Designing a minibinder for an anti-anti-sigma regulatory factor

The binder covers a mostly helical surface of its target, an anti-anti-sigma regulatory factor (antagonist of anti-sigma factor). Leucine, isoleucine and phenylalanine side chains lie there alongside positively charged arginines.

Target sequence: MTKIAYPRVLVETIHGVTIANFADTEILNEEVIGEIDEQLQELIGGLGQADLLLNFREVRLMSSTMLAVLLKFARRVSAAQGRLKLCCIAPDLAQVFKITRFDRIFEIYDEESKALDSF

Starting binder, 93 residues: MTLEEIAKRMDKFYDKVDEKVGNHPNPEKKFAEIMIKSPEFKEILKLFRKAGAIEVIEAYLAYVEVLKDDPSFEDFDAEEAKEVLENALRENQ

Structure prediction before any mutation:
């Protein structure tokens, strides 16, 4: 039974890597962010130790609240001894990660295929 | 100063803090503790604000909020860290 009418985190598996694709183009609204947070937490809760790739191809904007969700998720994946990588982050969004040096926390790739190859 | 020049200065600052952390048993927490107490970090935050990079300071605030709930950061002074970051947002328009 599916309780989610519109999944915001679209999941697929390729060669043992779980790929979470964000469906929203703008991740600014607290309700949207809360749903994404819930779906990511359910995903890692079901998987445990996993190789995870977050794909931002459709995302053009996100707030610092969403960044907090990503930071929390990274810590949970690490605590489960999994690996988390990010890909396809738009250049404007990537600039914040670079300037803050959060690219030391997140392993970020320009393309999904390169991220998949890096596992 | 340009964003590129400020970012280069931040990279050098990070290297200095990494050296002070060394082989500390909780390196991420020690790193954060050294960083928030450093006058150089506070100066760099002001440079980011003057350059219009408010989102950089907001990203650090988001990080502090995550750290508040982390057991490995139990005795980290998150309120001091928040104050440092908020002061940078409020200084000299």
């Amino acid at each position: 039974m599916t309780k989610i009418a519109y999944p915001r985190v679209l999941v697929e598996t390729i060669h043992g890597v779980t790929i979470a694709n964000f469906a929203d183009t703008e991740i600014l609204n607290e309700e949207v962010i809360g749903e994404i947070d819930e779906q990511l937490q359910e995903l890692i809760g079901g998987l445990g130790q996993a190789d995870l790739l977050l794909n931002f191809r459709e995302v053009r904007l996100m707030s610092s609240t969403m960044l907090a969700v990503l930071l929390k998720f990274a810590r949970r994946v690490s605590a489960a001894q999994g690996r988390l990588k990010l890909c396809c982050i738009a250049p404007d969004l990537a600039q914040v990660f670079k300037i803050t040096r959060f690219d030391r926390i997140f392993e970020i790739y320009d393309e999904e295929s390169k991220a998949l190859d890096s596992f | 100063m340009t964003l590129e020049e400020i970012a280069k200065r931040m990279d050098k600052f990070y290297d200095k803090v990494d050296e002070k952390v060394g082989n500390h048993p909780n390196p991420e927490k020690k790193f954060a503790e050294i960083m928030i107490k450093s006058p150089e970090f506070k100066e760099i935050l002001k440079l980011f604000r003057k350059a219009g990079a408010i989102e950089v300071i907001e990203a650090y605030l988001a990080y502090v909020e995550v750290l508040k709930d982390d057991p490995s950061f139990e005795d980290f002074d998150a309120e001091e860290a928040k104050e440092v970051l908020e002061n940078a947002l409020r200084e000299n328009q």

At the start, binder helix 4 lies across the target's Ala68, Leu71, Thr100, Phe102 and Ile105. Aspartates on helix 1 pair with target Arg101 and Arg104, while the binder's Glu28 and Asp70 pair with target Arg75.

Every structure and effect here is computed rather than measured, resting on how a prediction model builds and rates the interface. Each mutant is made from the best design so far, called the parent, and compared with it. Residues belong to the binder unless marked as the target's.

1. What happens on changing Lys20 to Glu in helix 1 and Tyr60 to Phe in helix 4? The modelled interaction gets stronger, and this mutant becomes the parent. Position 20 has no lasting contact with the target in either form. Tyr60 rests against target Thr100 and Phe102 and hydrogen-bonds to the backbone of that threonine; Phe, lacking the hydroxyl, keeps only the packing against the threonine. Asp15 also gains a salt bridge to target Arg101. The hydroxyl may cost more to bury than its bond repays, though this pair alone cannot separate the two changes.

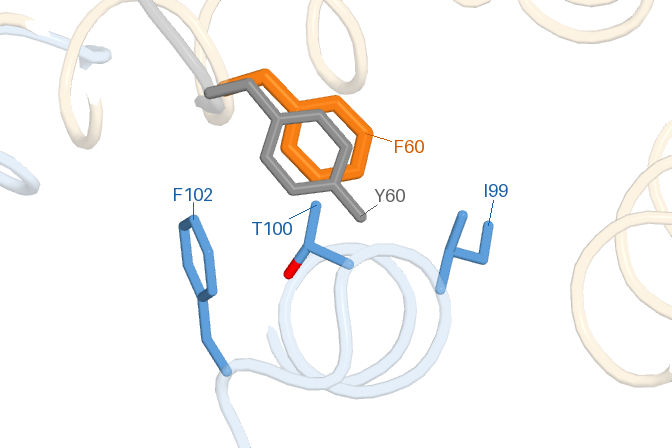
Tyr60 to Phe beside target Ile99, Thr100 and Phe102, with the old side chain in gray, the new one in orange and target residues in blue. The close-ups each come from a single predicted structure, whose polar contacts are dashed; the text follows the consensus of the predictions, so the two can differ.

2. How does the design respond to Phe48 to Gln, in helix 3? The modelled interaction becomes much weaker, so Phe48 stays. In the parent its ring lies against target Ile99, a natural match of two nonpolar side chains. The mutant cannot be placed on the target with confidence, so its contacts are unknown. A polar amide is plausibly a poor substitute, either against the isoleucine or within the binder's own fold.

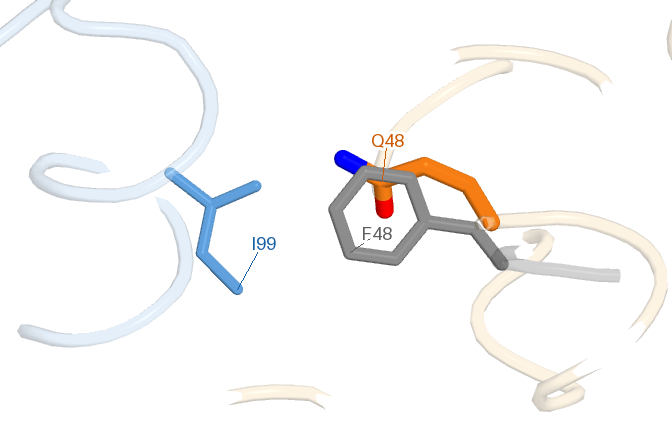
Phe48 to Gln, shown with target Ile99.

3. What does Phe73 to Met, in a binder loop, do? It strengthens the modelled interaction and is carried forward. Both the rigid ring and the flexible methionine only graze target Arg75, so the contacts do not explain the gain.

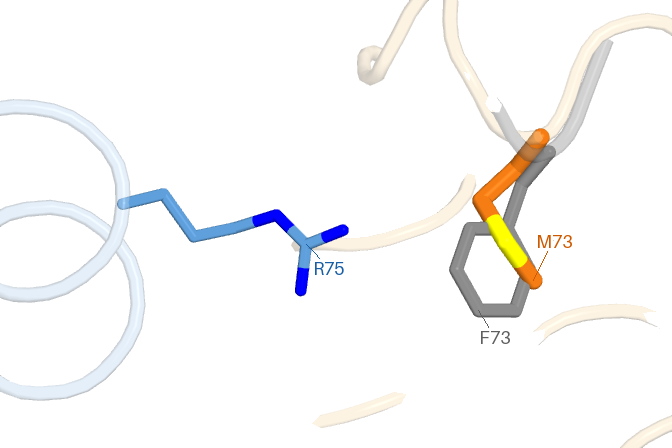
Phe73 to Met, shown with target Arg75.

4. What follows from changing Glu20 to Lys, the starting residue at this helix 1 position? The modelled interaction stays about the same, and the parent keeps Glu20. Neither side chain settles against the target. Since reversing the charge matters so little, the gain in the first mutant probably comes from Tyr60 to Phe.

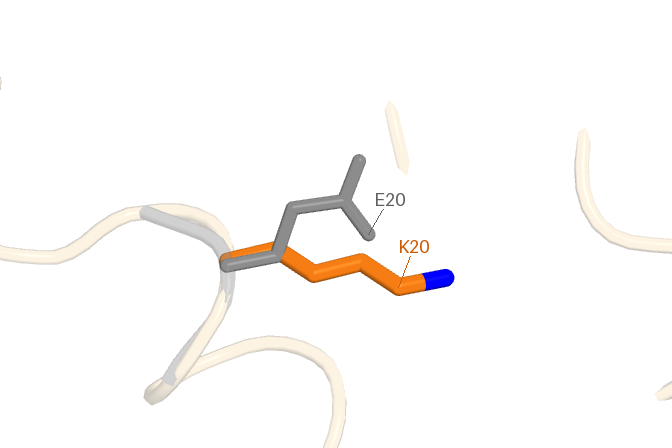
Glu20 to Lys, with no target residue near enough to draw.

5. How do Glu28 to Gln in helix 2 and Glu58 to Val in helix 4 fare together? They leave the modelled interaction much weaker, and neither is kept. Glu28 forms a salt bridge with target Arg75, whereas the similarly sized but neutral Gln finds no stable contact. Position 58 only brushes target Ser64, before and after. The lost charge pair is the more visible explanation, but valine is also less suited to a helix, and either change could contribute.

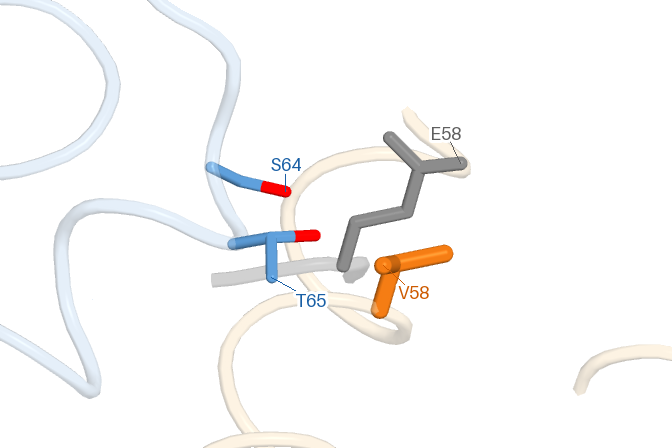
Glu58 to Val, shown with target Ser64 and Thr65.

6. What is the effect of Tyr63 to Ala, in helix 4? The modelled interaction gets weaker, and the parent stands. The tyrosine spans target Leu71, Phe102 and Ile105, while alanine's methyl group reaches only the phenylalanine. This hydrophobic patch seems to favor a broad ring that covers all three.

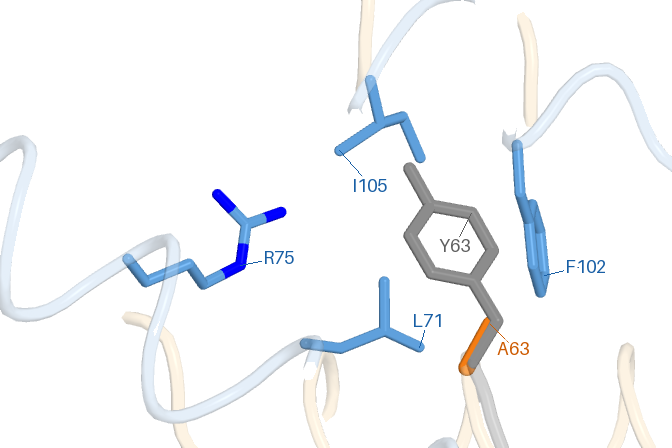
Tyr63 to Ala among target Leu71, Arg75, Phe102 and Ile105.

7. What if helix 4 takes both Phe60 to Tyr and Leu67 to Phe? A much weaker modelled interaction results, and both changes are dropped. Tyr60 recovers its hydrogen bond to the backbone of target Thr100 and its contact with target Phe102. Where Leu67 hardly reaches target Arg75, Phe67 presses against it, as Val66 now does too. However, Asp15 and Asp18 both lose their salt bridges to target Arg101. Added bulk on helix 4 may shift helix 1 away from its partner, so new local contacts need not help the interface as a whole.

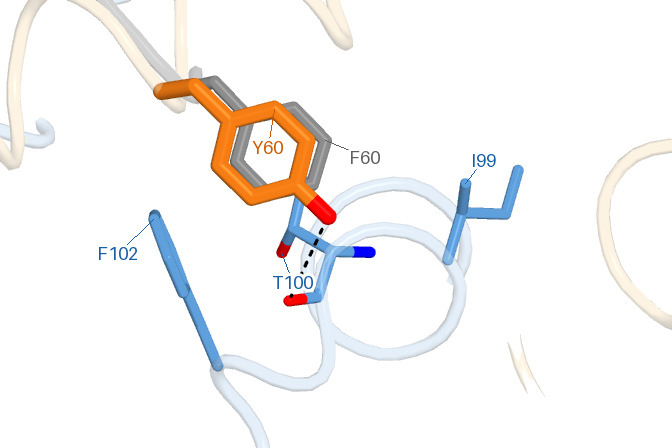
Phe60 to Tyr, shown with target Ile99, Thr100 and Phe102.

8. How does Phe60 to Tyr fare alongside Leu67 to Arg in the same helix? The modelled interaction is much weaker, leaving the parent in place. This time Tyr60 simply lies against target Thr100, as Phe does. Arg67 puts a positive charge near target Arg75, which leucine only skims, and the salt bridge from Glu28 to that arginine disappears. Also lost are the bridge from Asp15 to target Arg101 and the contact of Ala62 with target Ser64. Charge repulsion is a likely contributor, but its share cannot be separated from that of Tyr60.

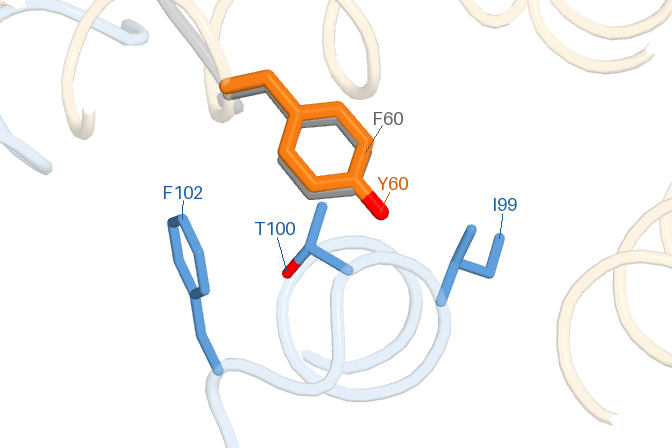
Phe60 to Tyr beside target Ile99, Thr100 and Phe102.

9. What comes of Ala7 to Lys with Tyr14 to Thr, both in helix 1? The modelled interaction weakens, and the mutant is set aside. Lys7 keeps alanine's contact with target Ile99 and adds target Lys98. Tyr14 lies on target Thr100 and Arg101 and hydrogen-bonds to the backbone of target Ile99 and Thr100; the shorter Thr touches and hydrogen-bonds to the arginine alone. Phe31 gains contact with target Arg104, while Asp18 loses its bridge to target Arg101. Losing the ring may be the main cost, although the two changes are not tested apart.

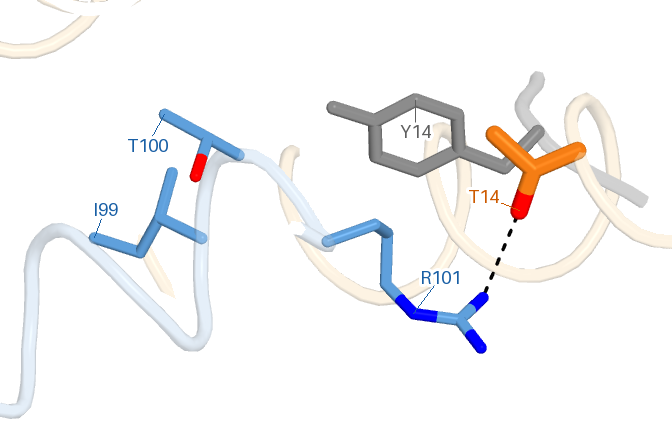
Tyr14 to Thr, shown with target Ile99, Thr100 and Arg101.

10. What does Asn87 to Asp, in helix 5, bring about? The modelled interaction is essentially unchanged, and Asn87 stays. Neither residue has a steady partner on the target, so the added negative charge probably lies too far from its arginines to matter.

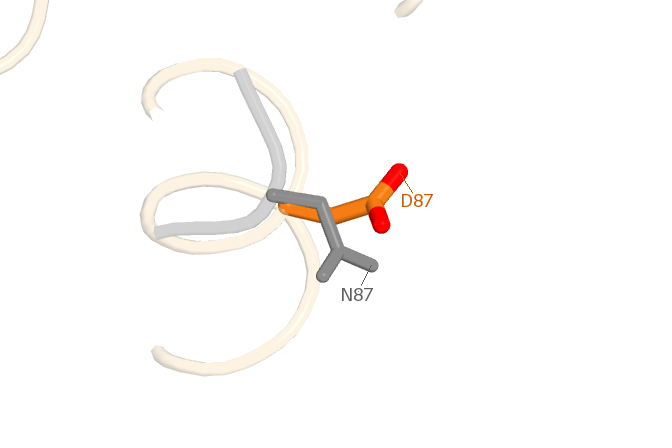
Asn87 to Asp, with no target residue close enough to show.

11. What happens with Ala59 to Ile and Phe60 to Trp, neighbors in helix 4? The modelled interaction gets much weaker, so the parent is retained. Ala59 lightly touches target Leu67, Val96, Thr100 and Phe102, whereas Ile presses on target Ser64, Leu67 and Phe102. The ring at position 60 trades target Thr100 for target Phe102. Along helix 1, Asp11 gains packing on target Arg101, but Asp15 and Asp18 lose their bridges to it. Tyr14 leaves target Thr100 and, with Asp15, picks up target Arg104. Together the larger side chains appear to wedge the binder into a less favorable position.

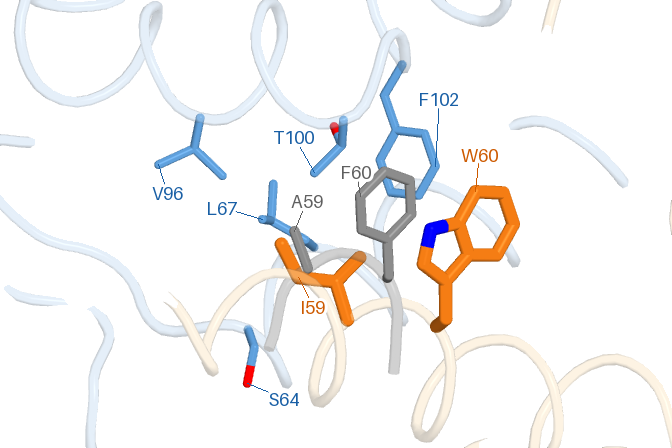
Ala59 to Ile and Phe60 to Trp among target Ser64, Leu67, Val96, Thr100 and Phe102.

12. How does Glu58 to Ser combine with Ala59 to Leu, also in helix 4? The pair greatly weakens the modelled interaction and is discarded. Position 58 still only skims target Ser64, while Leu59 turns light touches into packing on target Leu67, Thr100 and Phe102. Val56 gains contact with target Thr100, Asp11 with target Arg101 and Tyr14 with target Arg104. Yet Tyr14 again leaves target Thr100, and Asp15 and Asp18 again release target Arg101. The repeated pattern suggests that position 59 has little spare room, though both mutants carry a second change.

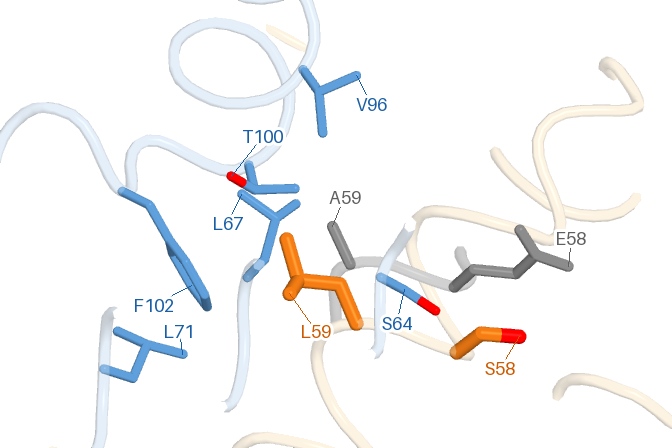
Ala59 to Leu and Glu58 to Ser among target Ser64, Leu67, Leu71, Val96, Thr100 and Phe102.

13. What is the result of Tyr14 to Phe, in helix 1? The modelled interaction grows stronger, making this the new parent. The ring still lies against target Thr100 and Arg101, but the hydrogen bonds to the backbone of target Ile99 and Thr100 are gone. As at position 60, the ring seems to be the useful part. A hydroxyl must give up water to enter an interface, and its new bonds may not cover that cost.

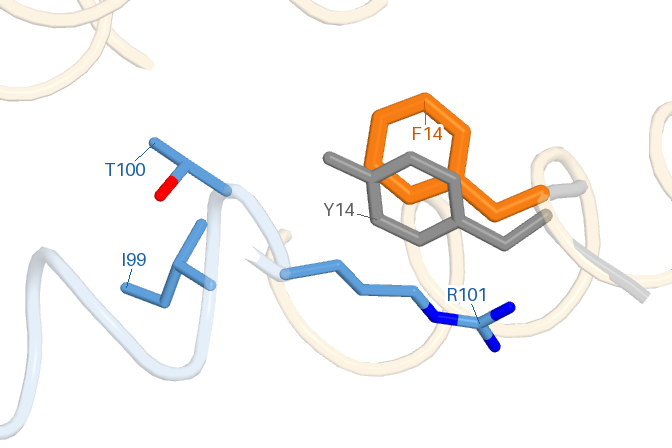
Tyr14 to Phe beside target Ile99, Thr100 and Arg101.

14. What about Phe14 to Ser, at the same position? The modelled interaction becomes much weaker, and Phe14 stays. Serine hydrogen-bonds to target Arg104 but gives up the packing on target Thr100 and Arg101. That last residue also loses its backbone hydrogen bond with Asp11 and its salt bridge with Asp18. Taken with the Thr mutant, this suggests that a ring here helps hold target Arg101 among the binder's aspartates.

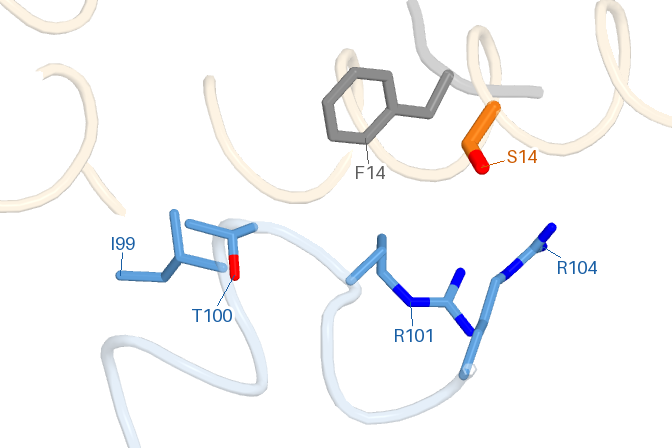
Phe14 to Ser, shown with target Ile99, Thr100, Arg101 and Arg104.

15. How do Glu74 to Ala in a loop and Ala78 to Val in helix 5 affect the design? The modelled interaction holds about level, and neither change is adopted. Both positions lack consistent target contacts before and after, which fits the absence of an effect.

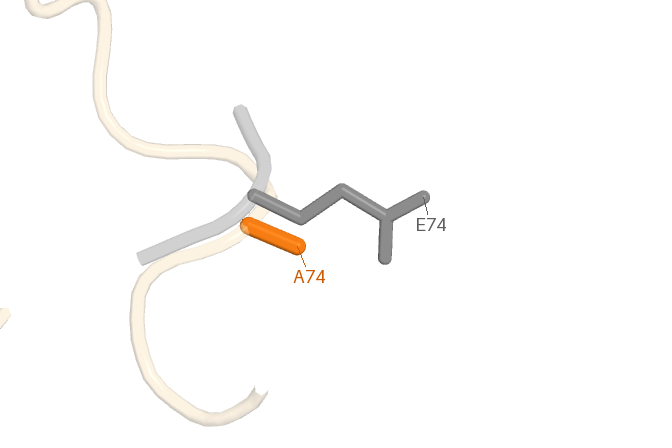
Glu74 to Ala, with no target residue within drawing range.

16. What follows from Glu55 to Gln, in helix 4? There is little difference in the modelled interaction, so Glu55 remains. Both side chains rest against target Val96. A valine offers no charge to pair with, so this contact probably depends on the shape that Glu and Gln share.

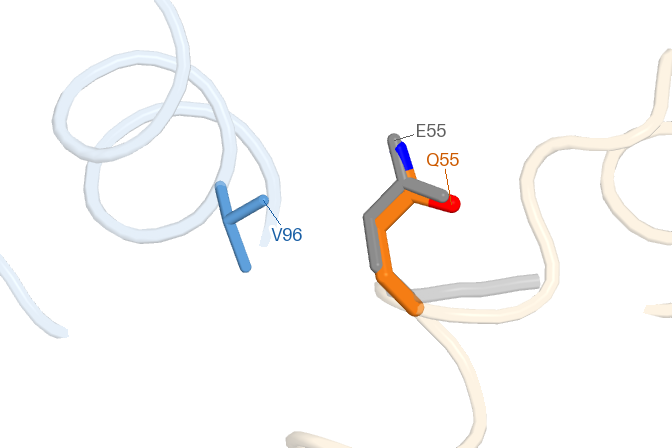
Glu55 to Gln, shown with target Val96.

17. What does Tyr63 to Arg do in helix 4? It makes the modelled interaction weaker and is not kept. Arginine reaches the same three target residues as tyrosine: Leu71, Phe102 and Ile105. Elsewhere, Ala59 settles onto target Phe102 and Phe14 loses target Thr100. Reach alone is apparently insufficient, perhaps because a flexible, charged chain suits this nonpolar patch less well than an aromatic ring.

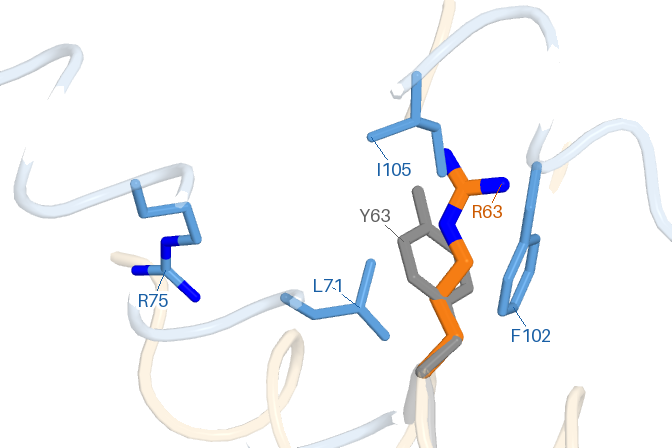
Tyr63 to Arg among target Leu71, Arg75, Phe102 and Ile105.

18. How does the design respond to Met10 to Gln, in helix 1? The modelled interaction gets much weaker, and Met10 stays. Methionine only grazes target Ile99, while glutamine hydrogen-bonds to its backbone. Leu3 replaces Ala7 against that isoleucine, and Phe14 loses contact with target Thr100. The new bond may pull helix 1 out of its preferred seat, or the polar group may disturb the binder's own packing.

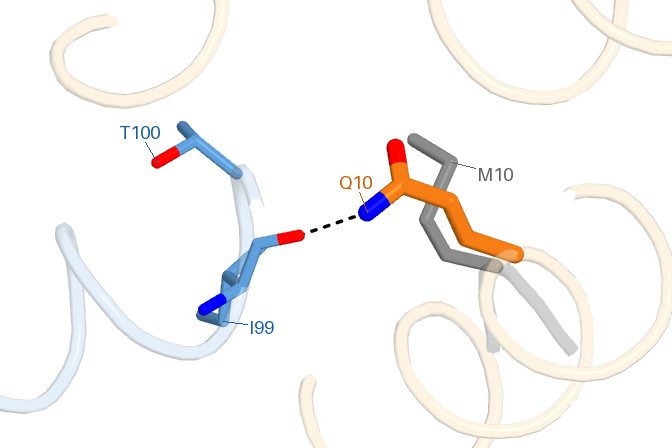
Met10 to Gln, shown with target Ile99 and Thr100.

The best design overall is mutant 13, which carries Tyr14 to Phe, Lys20 to Glu, Tyr60 to Phe and Phe73 to Met. Its modelled interaction is much stronger than that of the starting binder, and its interface is predicted with confidence.

Final sequence: MTLEEIAKRMDKFFDKVDEEVGNHPNPEKKFAEIMIKSPEFKEILKLFRKAGAIEVIEAFLAYVEVLKDDPSMEDFDAEEAKEVLENALRENQ

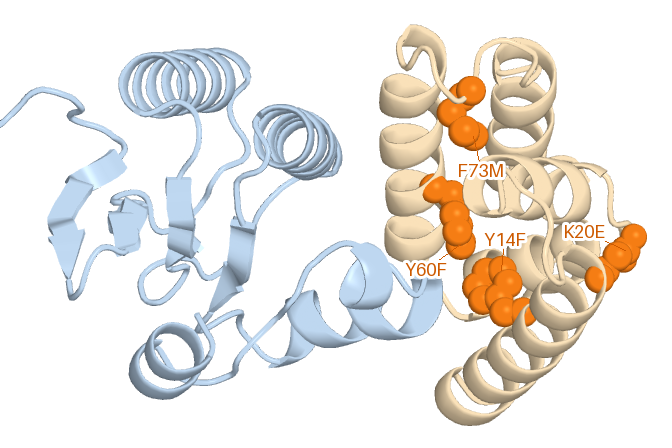
The whole final complex, with the target in pale blue, the binder in pale orange and the side chains that differ from the start as orange spheres.

Against this target, the predictions favor a hydrophobic center built on aromatic rings: Phe14 on target Thr100 and Arg101, Phe48 on target Ile99, Phe60 on target Thr100 and Phe102, and Tyr63 across target Leu71, Phe102 and Ile105. Phe is preferred to Tyr at position 14, and probably at 60. The smaller Ala7, Val56, Ala62 and Val66 fill in around the rings, and Met is favored over Phe at 73 for reasons the contacts leave open.

Around that center, the favored designs meet the target's arginines with acids. Asp11, Asp15 and Asp18 surround target Arg101, Asp18 also reaches target Arg104, and Glu28 and Asp70 pair with target Arg75. Every mutant that loses one of the bridges to target Arg101 or Arg75 has a weaker modelled interaction, although none isolates a single bridge.

The predictions argue against swapping the rings at 14, 48 and 63 for small, polar or charged side chains, and against a polar amide at 10, even where a hydrogen bond is gained. With less certainty, since these changes come in pairs, they also favor keeping position 59 small and position 28 acidic, and avoiding extra bulk or positive charge at 67, beside target Arg75.